The target is a DUF4065 domain-containing protein from Ferruginivarius sediminum.

Target sequence: MTNVSSREGVVPTAKAIANFFIEKARDDGIVVDQLKLQKLIFYAHAWHLAYELGPLFPDDIEAWPHGPVIRDVYVEFADNGRLPISRLASDFDGTKPSTGNAPGRTQQLLNAVWSRYKGYTGIQLSNATHGEGEPWSQIQRAYGSLERKPRIPNELIERTFRRKLESAS

Starting nanobody, numbered sequentially rather than by an antibody scheme: QVQLVESGGGLVRTGGSLRLSCAASGSNISSNVRKWYRQAPGLQREWIATIFPDGGKTYASSVEGRFTGSRENEETVYLYLNNLEPEDTAVYYCEVLIFSEFGKYWGQGTQVTVSS

Predicted starting complex, target first:
């Protein structure tokens, strides 16, 4: 259900972030399927945390066999299967959530994430999330099984991606 | 390659003020987060302020109300230190986190000394 209160009182949802990437893909002529979309949303959230901008969205991120997943976005496009996504996600009332009212720093980060990752396939991005020490890999090790699709905590994501910033310098 | 240079430190009496500068140079200085830290002798480095690429700012409680950050452009930010106390004596460091490179860089620091 979409909250119709002031946008200043509502944080962007994962669906809003999905729509940012769907629109960028459309504008750039780049194919995005569900797998790639999920990973783009994950990396956007992870870097937003690492750059100390806070959580990008309030939605939980779950550890699934093919990497991190945001369930609400998965459900939105489940009937698409593995086909390219060409439509925007909708809220319950039919509106298309957007990132237009997000802080400037958030919009700047989303653009940088798209630029960095747009050339990778969903499979390449999924494989990257399975790397040793990655947040998904740590959850997989801790739980031993992903049958329950355990949540990946923001604190784990933030610590891991902050370390990547230190290694890059 | 990115280089950061802090400047504006010095010796000041209790109650005095200083303006620190942090200038980034190099290729591809785009949207970035600037952070100020300080390290007093024998203590761990302490975060004190963050200046976001859109001009937003956050401060450690220890300096809020006395220190003010500002951004001139992508390359240069300032930290205004007001009502300085001897406990503010430290080397002040600037850090830049650059979105386009997914990396971070540190400066060499500038000494601030506050006398009674």
């Amino acid at each position: 259900m979409t909250n119709v209160s002031s946008r200043e009182g509502v944080v962007p949802t994962a669906k809003a972030i999905a729509n940012f990437f769907i629109e960028k893909a459309r504008d750039d002529g780049i194919v995005v399927d569900q797998l790639k979309l999920q990973k783009l949303i994950f990396y956007a959230h992870a870097w937003h945390l690492a750059y100390e901008l806070g959580p990008l969205f309030p939605d939980d991120i779950e550890a699934w066999p093919h990497g991190p997943v945001i369930r609400d976005v998965y459900v939105e496009f489940a009937d698409n299967g593995r086909l390219p996504i060409s439509r925007l996600a909708s809220d319950f009332d039919g509106t298309k959530p957007s990132t237009g009212n997000a802080p400037g720093r958030t919009q700047q980060l989303l653009n940088a994430v798209w630029s960095r990752y747009k050339g990778y396939t969903g499979i390449q991005l999924s494989n990257a999330t399975h790397g040793e020490g990655e947040p998904w890999s740590q959850i997989q090790r801790a739980y031993g099984s992903l049958e329950r699709k355990p949540r990946i905590p923001n604190e784990l994501i933030e610590r891991t991606f902050r370390r990547k910033l230190e290694s890059a310098s | 390659q990115v280089q950061l240079v802090e400047s504006g430190g010095g010796l000041v009496r209790t109650g005095g003020s200083l303006r620190l500068s942090c200038a980034a140079s190099g290729s591809n200085i785009s949207s970035n987060v600037r952070k100020w830290y300080r390290q007093a002798p024998g203590l761990q480095r302490e975060w004190i302020a963050t200046i976001f690429p859109d001009g937003g700012k956050t401060y450690a409680s220890s300096v809020e109300g006395r220190f003010t950050g500002s951004r001139e452009n992508e390359e240069t930010v300032y930290l205004y230190l007001n009502n300085l106390e001897p406990e503010d004596t430290a080397v002040y460091y600037c850090e830049v986190l650059i979105f386009s490179e997914f990396g971070k860089y540190w400066g060499q620091g500038t000494q601030v000394t506050v006398s009674s």

Every structure here is a computer model, and every verdict on binding is a prediction drawn from the modelled interface, not a measurement.

## Design 1: Phe102Thr

Q: Does Phe102Thr, in the binder's CDR3 loop, weaken predicted binding?

A: Yes, severely. In the starting design, Phe102 rests against the target's Trp47, Tyr51, Val113 and Arg116, a helical surface of rings and nonpolar carbon. With threonine, the binder has no reliable placement. A short, polar side chain probably cannot cover this patch as the phenyl ring does. The starting design remains the running best.

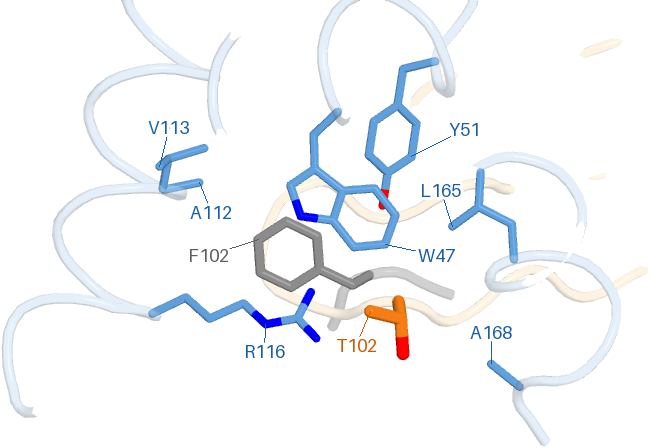
Phe102Thr near target Trp47, Tyr51, Val113 and Arg116, with the old side chain gray, the new one orange and the target's residues blue. Here and below, any dashes link polar atoms that lie close in one sampled model; some don't hold up in repeat predictions, and the text doesn't count them.

## Design 2: Phe99Val + Phe102Val

Q: Does Phe99Val + Phe102Val help or hurt?

A: It is predicted to hurt badly. Both rings belong to CDR3: Phe99 lies against the target's Tyr51, Gln108 and Leu109, and Phe102 covers the neighboring patch around Trp47. With both gone, the model finds no convincing complex. Valine is hydrophobic but short, so nonpolar character alone seems insufficient, though the blame cannot be divided between the substitutions. Neither is kept.

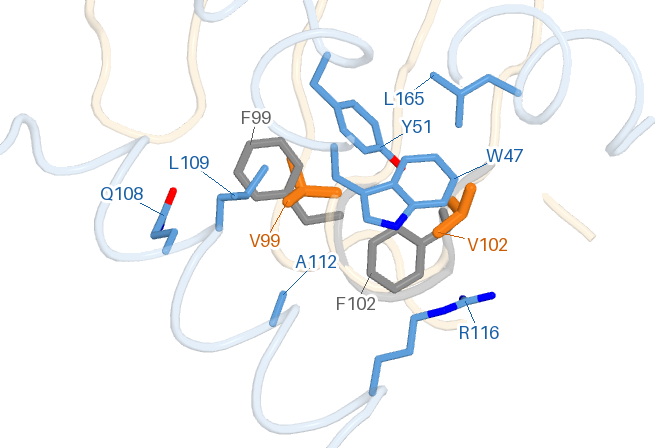
Phe99Val + Phe102Val with target Trp47, Tyr51, Gln108, Leu109 and Arg116.

## Design 3: Pro53Phe

Q: Is there any predicted binding penalty from Pro53Phe in CDR2?

A: Yes, a heavy one. The binder's Pro53 fits against target Arg105 and Gln108, whereas the phenylalanine variant cannot be placed with any certainty. Proline is compact and restricts the backbone, so the larger ring may crowd the target helix, loosen the loop, or both. Proline stays.

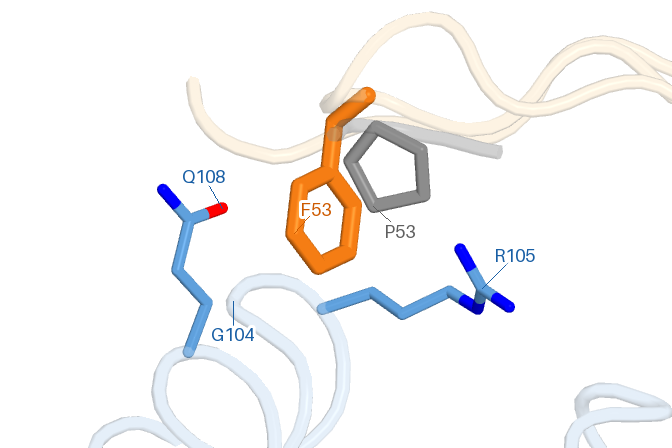
Pro53Phe beside target Gly104, Arg105 and Gln108.

## Design 4: Val33Glu

Q: Where does Val33Glu, in CDR1, stand relative to the running best?

A: Far behind it in predicted binding. The binder's Val33 only grazes target Tyr51, yet glutamate here leaves the binding arrangement unresolved. The loss of so light a contact hardly explains that. More likely, a negative charge is costly beside the aromatic ring and the target's nearby Glu52. Valine is retained.

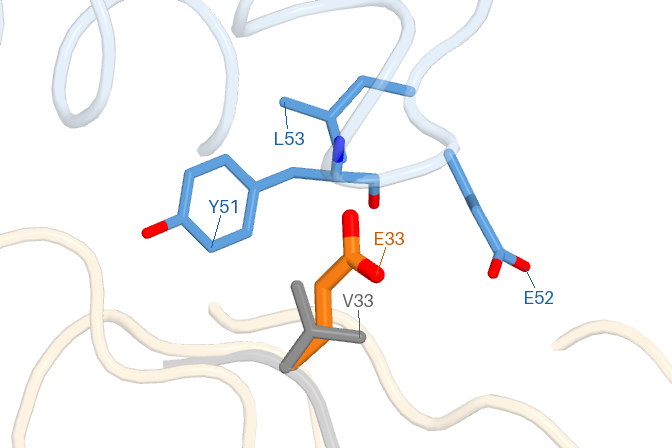
Val33Glu, overlaid on the earlier design's pose, with target Tyr51, Glu52 and Leu53.

## Design 5: Asp54Trp

Q: Is this binder improved by Asp54Trp in CDR2?

A: It appears not; predicted binding falls sharply. The binder's Asp54 sits against target Gly104 and Arg105, forming a salt bridge with the arginine's side chain and a hydrogen bond with its backbone. The tryptophan variant yields no dependable model of the complex. A small carboxylate probably suits this spot in both size and charge, and a bulky neutral ring offers neither. Aspartate stays.

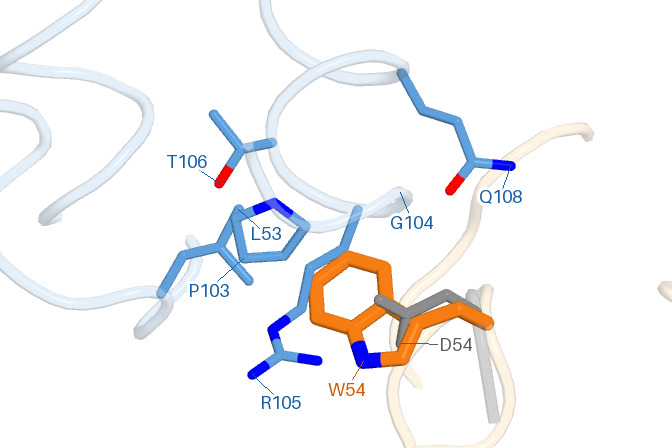
Asp54Trp, superimposed on the earlier design's pose, near target Gly104, Arg105 and Gln108.

## Design 6: Leu97Trp + Ile98Leu

Q: Is the CDR3 pair Leu97Trp + Ile98Leu positive, negative or null for predicted affinity?

A: Positive, most likely. The binder's Leu97 touches only target Tyr51, while Trp97 keeps that contact and extends to Glu52, Arg162 and Leu165. Binder position 98 hydrogen-bonds to Tyr51 through its backbone with either side chain. The broad indole ring, spanning separate stretches of the target chain, is the plausible source of the gain, but the pair does not isolate it. Both substitutions enter the running best.

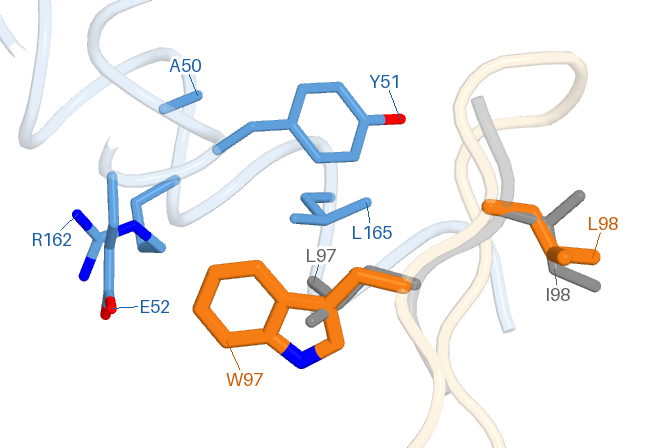
Leu97Trp + Ile98Leu with target Tyr51, Glu52, Arg162 and Leu165.

## Design 7: Lys104Tyr

Q: Does Lys104Tyr in CDR3 weaken binding?

A: Yes, the predicted loss is large. In the running best, the binder's Lys104 lies against target Glu166, with which it forms a salt bridge in the starting model. Tyrosine leaves the binder without a credible position on the target. A flexible, positive side chain probably complements this acidic spot better than a stiff, neutral ring. Lysine is kept.

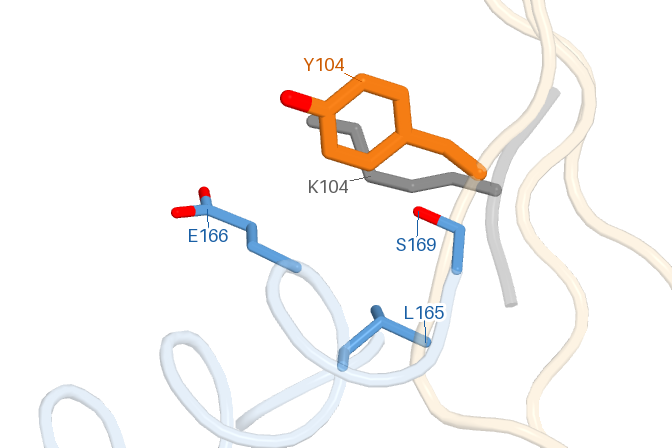
Lys104Tyr, laid over the earlier design's pose, with target Leu165, Glu166 and Ser169.

## Design 8: Gly103Ala

Q: Does Gly103Ala in CDR3 help or hurt?

A: It helps, according to the prediction. The binder's Gly103 merely brushes target Leu165 and Ala168. Alanine's methyl group settles against Ala168, and the binder's neighboring Phe102 gains contact with target Ala112. The methyl may fill a small gap while also steadying the loop, since alanine permits fewer backbone shapes than glycine. Ala103 joins the running best.

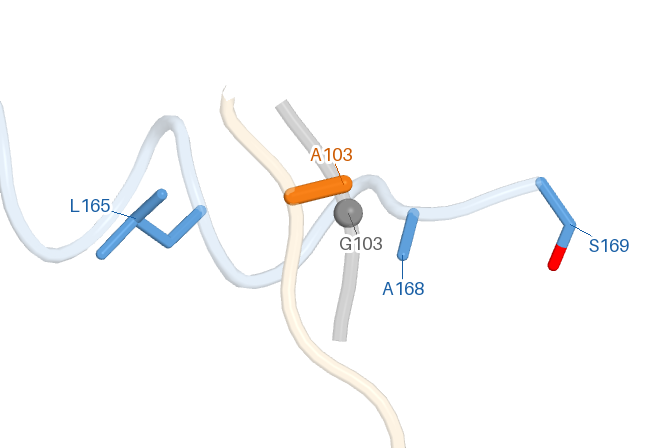
Gly103Ala beside target Leu165, Ala168 and Ser169.

## Design 9: Phe99Leu

Q: Does Phe99Leu carry any binding penalty?

A: Yes, a steep one is predicted. Leucine still touches target Tyr51, Gln108 and Leu109, but the backbone hydrogen bond that Phe99 makes to Tyr51 in the running best disappears. The binder's Ser31 also loses its hydrogen bond to Gln108, and its Pro53 loses contact with that same residue. The flat ring seems to seat the surrounding loops in a way that branched leucine cannot. Phe99 stays.

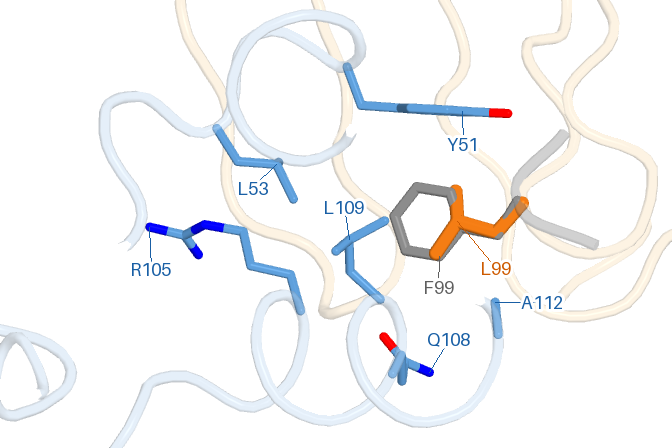
Phe99Leu among target Tyr51, Gln108 and Leu109.

## Design 10: Asp54Tyr

Q: Where does the Asp54Tyr variant stand against the running best?

A: Behind it in predicted binding. Tyrosine keeps contact with target Gly104 and reaches Gln108, making a hydrogen bond there. However, it gives up the salt bridge and backbone hydrogen bond with target Arg105, and the binder's Pro53 comes away from Gln108. The new neutral bond apparently does not repay those losses, so aspartate remains.

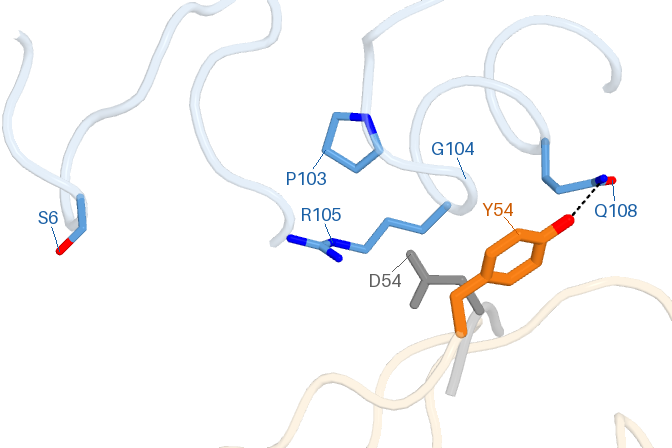
Asp54Tyr with target Gly104, Arg105 and Gln108.

## Design 11: Leu98Tyr

Q: Is this binder improved by Leu98Tyr?

A: It appears not; binding is predicted to worsen. Both residues make the same backbone hydrogen bond to target Tyr51, and the tyrosine ring finds no new partner on the target. The contacts do not explain the decline, though an effect on the shape of CDR3 is possible. Leu98 is retained.

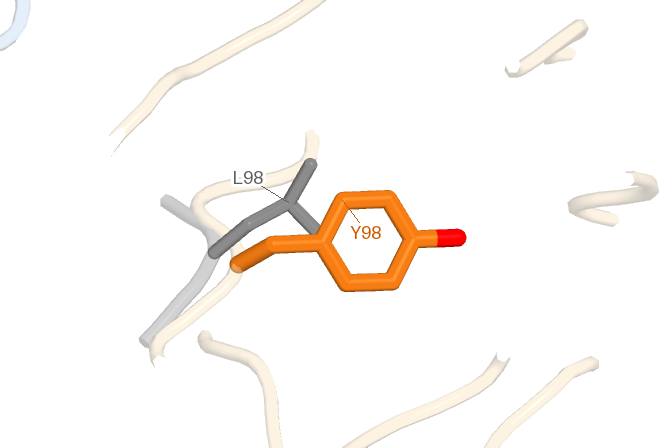
Leu98Tyr, with no target residue near enough to be drawn.

## Design 12: Trp97His

Q: Is Trp97His positive, negative or null for affinity?

A: Strongly negative, by prediction. Histidine holds on to target Tyr51 but loses Glu52, Arg162 and Leu165, and the binder's Ser31 no longer hydrogen-bonds to target Gln108. Like the original leucine, histidine seems too short to span this site, so an aromatic ring is not enough by itself. This supports the reading that tryptophan's reach matters in Design 6. Trp97 stays.

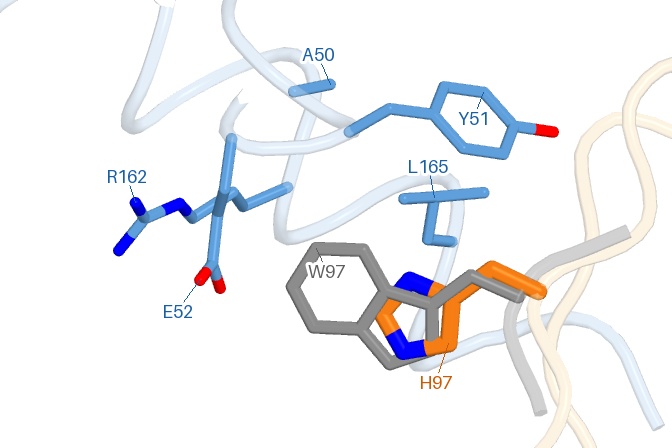
Trp97His with target Tyr51, Glu52, Arg162 and Leu165.

## Design 13: Val33Ile

Q: Does Val33Ile weaken binding?

A: No, it is predicted to strengthen it. Where the binder's valine only skims target Tyr51, isoleucine makes solid contact. Its extra carbon probably closes a gap while preserving a branched, nonpolar shape. Taken with the glutamate result, this suggests that the site rewards added length when it is hydrophobic. Ile33 is carried into the running best.

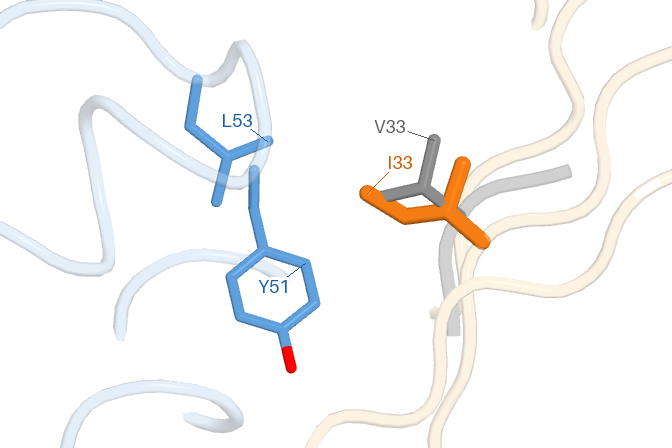
Val33Ile next to target Tyr51 and Leu53.

## Design 14: Gly56Glu

Q: Does Gly56Glu in CDR2 help or hurt?

A: Neither; predicted binding is about the same. The binder's Gly56 has only glancing contact with target Arg105, and so does glutamate. Although the charges are complementary, no salt bridge forms, perhaps because this position lies too far out at the rim. The running best keeps glycine.

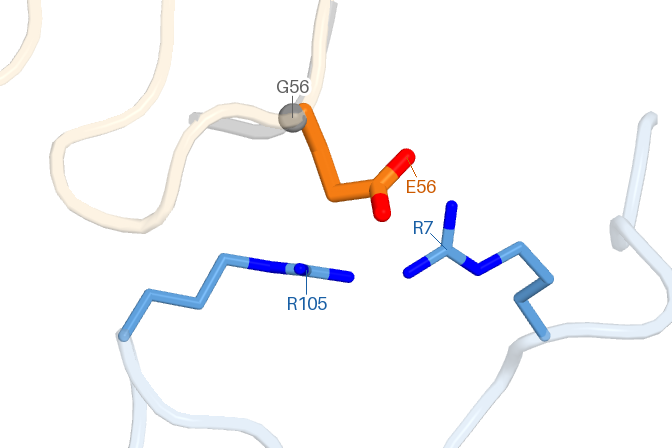
Gly56Glu with target Arg7 and Arg105.

## Design 15: Asp54His

Q: Is there a binding penalty from Asp54His?

A: Yes, and the model makes it a large one. Much like tyrosine, histidine touches target Gly104 and hydrogen-bonds to Gln108 while abandoning Arg105, and the binder's Pro53 again loses Gln108. The contacts do not show why histidine costs more than tyrosine. Every replacement tried here is both larger than aspartate and without its negative charge, so either property could matter. Asp54 stays.

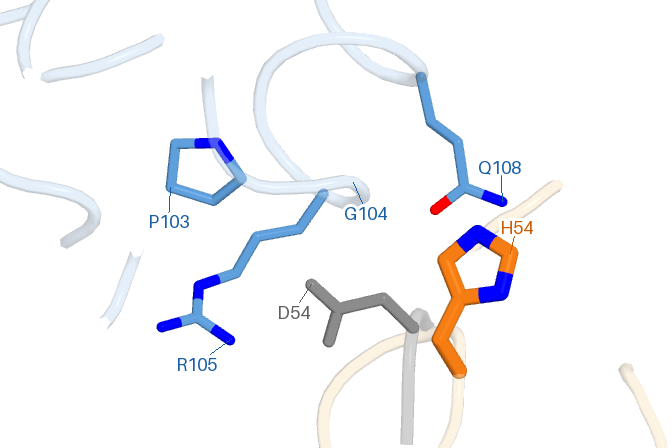
Asp54His near target Gly104, Arg105 and Gln108.

## Design 16: Phe52Ser + Phe102Asp

Q: How does Phe52Ser + Phe102Asp compare with the running best?

A: It trails far behind in predicted binding. The binder's Phe52, in CDR2, leans on target Leu53 and Arg105, while its Phe102 now covers Trp47, Ala112, Val113 and Arg116. With small polar residues in both places, no trustworthy complex emerges. Lost nonpolar coverage is the likely cause, and any attraction between aspartate and Arg116 evidently fails to compensate. Since changing Phe102 alone is already very costly in Design 1, the share due to Phe52Ser is unknown. Both rings are kept.

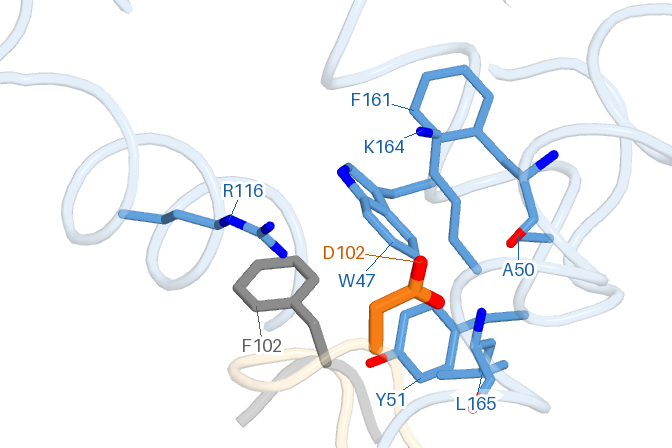
Phe102Asp, overlaid on the earlier design's pose, with target Trp47, Tyr51 and Arg116.

## Design 17: Ser31Ala + Leu98Ile

Q: Is this binder improved by Ser31Ala + Leu98Ile?

A: It appears not; predicted binding hardly changes. In CDR1, alanine keeps serine's contact with target Gln108 but cannot make its hydrogen bond. In CDR3, the restored Ile98 keeps the backbone bond to target Tyr51. Unless the effects cancel, the serine's bond contributes little, and leucine and isoleucine are about equivalent at binder position 98. The running best retains Ser31 and Leu98.

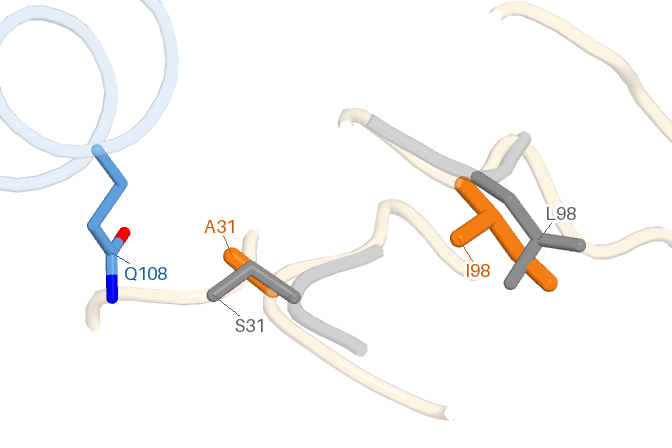
Ser31Ala + Leu98Ile with target Gln108.

## Design 18: Thr58Ser

Q: Is Thr58Ser in CDR2 positive, negative or null for predicted affinity?

A: Null, most likely. Neither threonine nor serine at this binder position keeps a consistent contact with the target, so removing a methyl group probably changes little at the interface. Threonine stays.

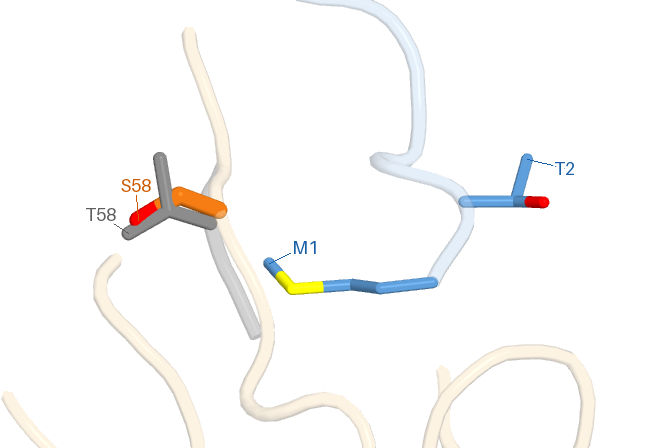
Thr58Ser with target Met1 and Thr2.

## The resulting nanobody

The overall best is Design 13, which carries Val33Ile + Leu97Trp + Ile98Leu + Gly103Ala. Its interface is modelled with confidence, and its predicted binding is far better than that of the starting design.

Final sequence: QVQLVESGGGLVRTGGSLRLSCAASGSNISSNIRKWYRQAPGLQREWIATIFPDGGKTYASSVEGRFTGSRENEETVYLYLNNLEPEDTAVYYCEVWLFSEFAKYWGQGTQVTVSS

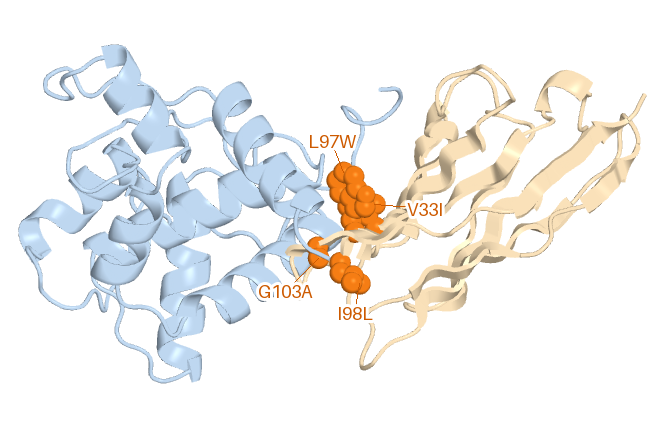
The whole final complex, with the target pale blue, the binder pale orange and the side chains that differ from the start shown as orange spheres.

## What this target wants from a binder

The predictions favor broad aromatic coverage of the target's helices by CDR3. The binder's Trp97 spans target Tyr51, Glu52, Arg162 and Leu165; its Phe99 lies on Tyr51, Gln108 and Leu109; and its Phe102 covers Trp47, Ala112, Val113 and Arg116. Modest nonpolar additions are favored beside these rings: isoleucine at binder position 33 against target Tyr51, and alanine at 103 against target Ala168. Binder position 98 bonds through its backbone and seems content with leucine or isoleucine.

Around this core, the models favor matched charges, with binder Asp54 facing target Arg105 and binder Lys104 facing target Glu166. Compact Pro53 is preferred in CDR2. The binder's Phe52 contact with target Leu53 and Arg105, and its Lys35 salt bridge to target Glu52, persist from start to finish, although neither is tested alone. Binder positions 31, 56 and 58 appear tolerant of the changes tried.

The predictions argue against shrinking the CDR3 rings, placing a negative charge at binder position 33, or introducing aromatic side chains at binder positions 53, 54, 98 and 104. Extra bulk is favored where it reaches uncovered target surface while leaving the existing charge pairs and backbone hydrogen bonds in place.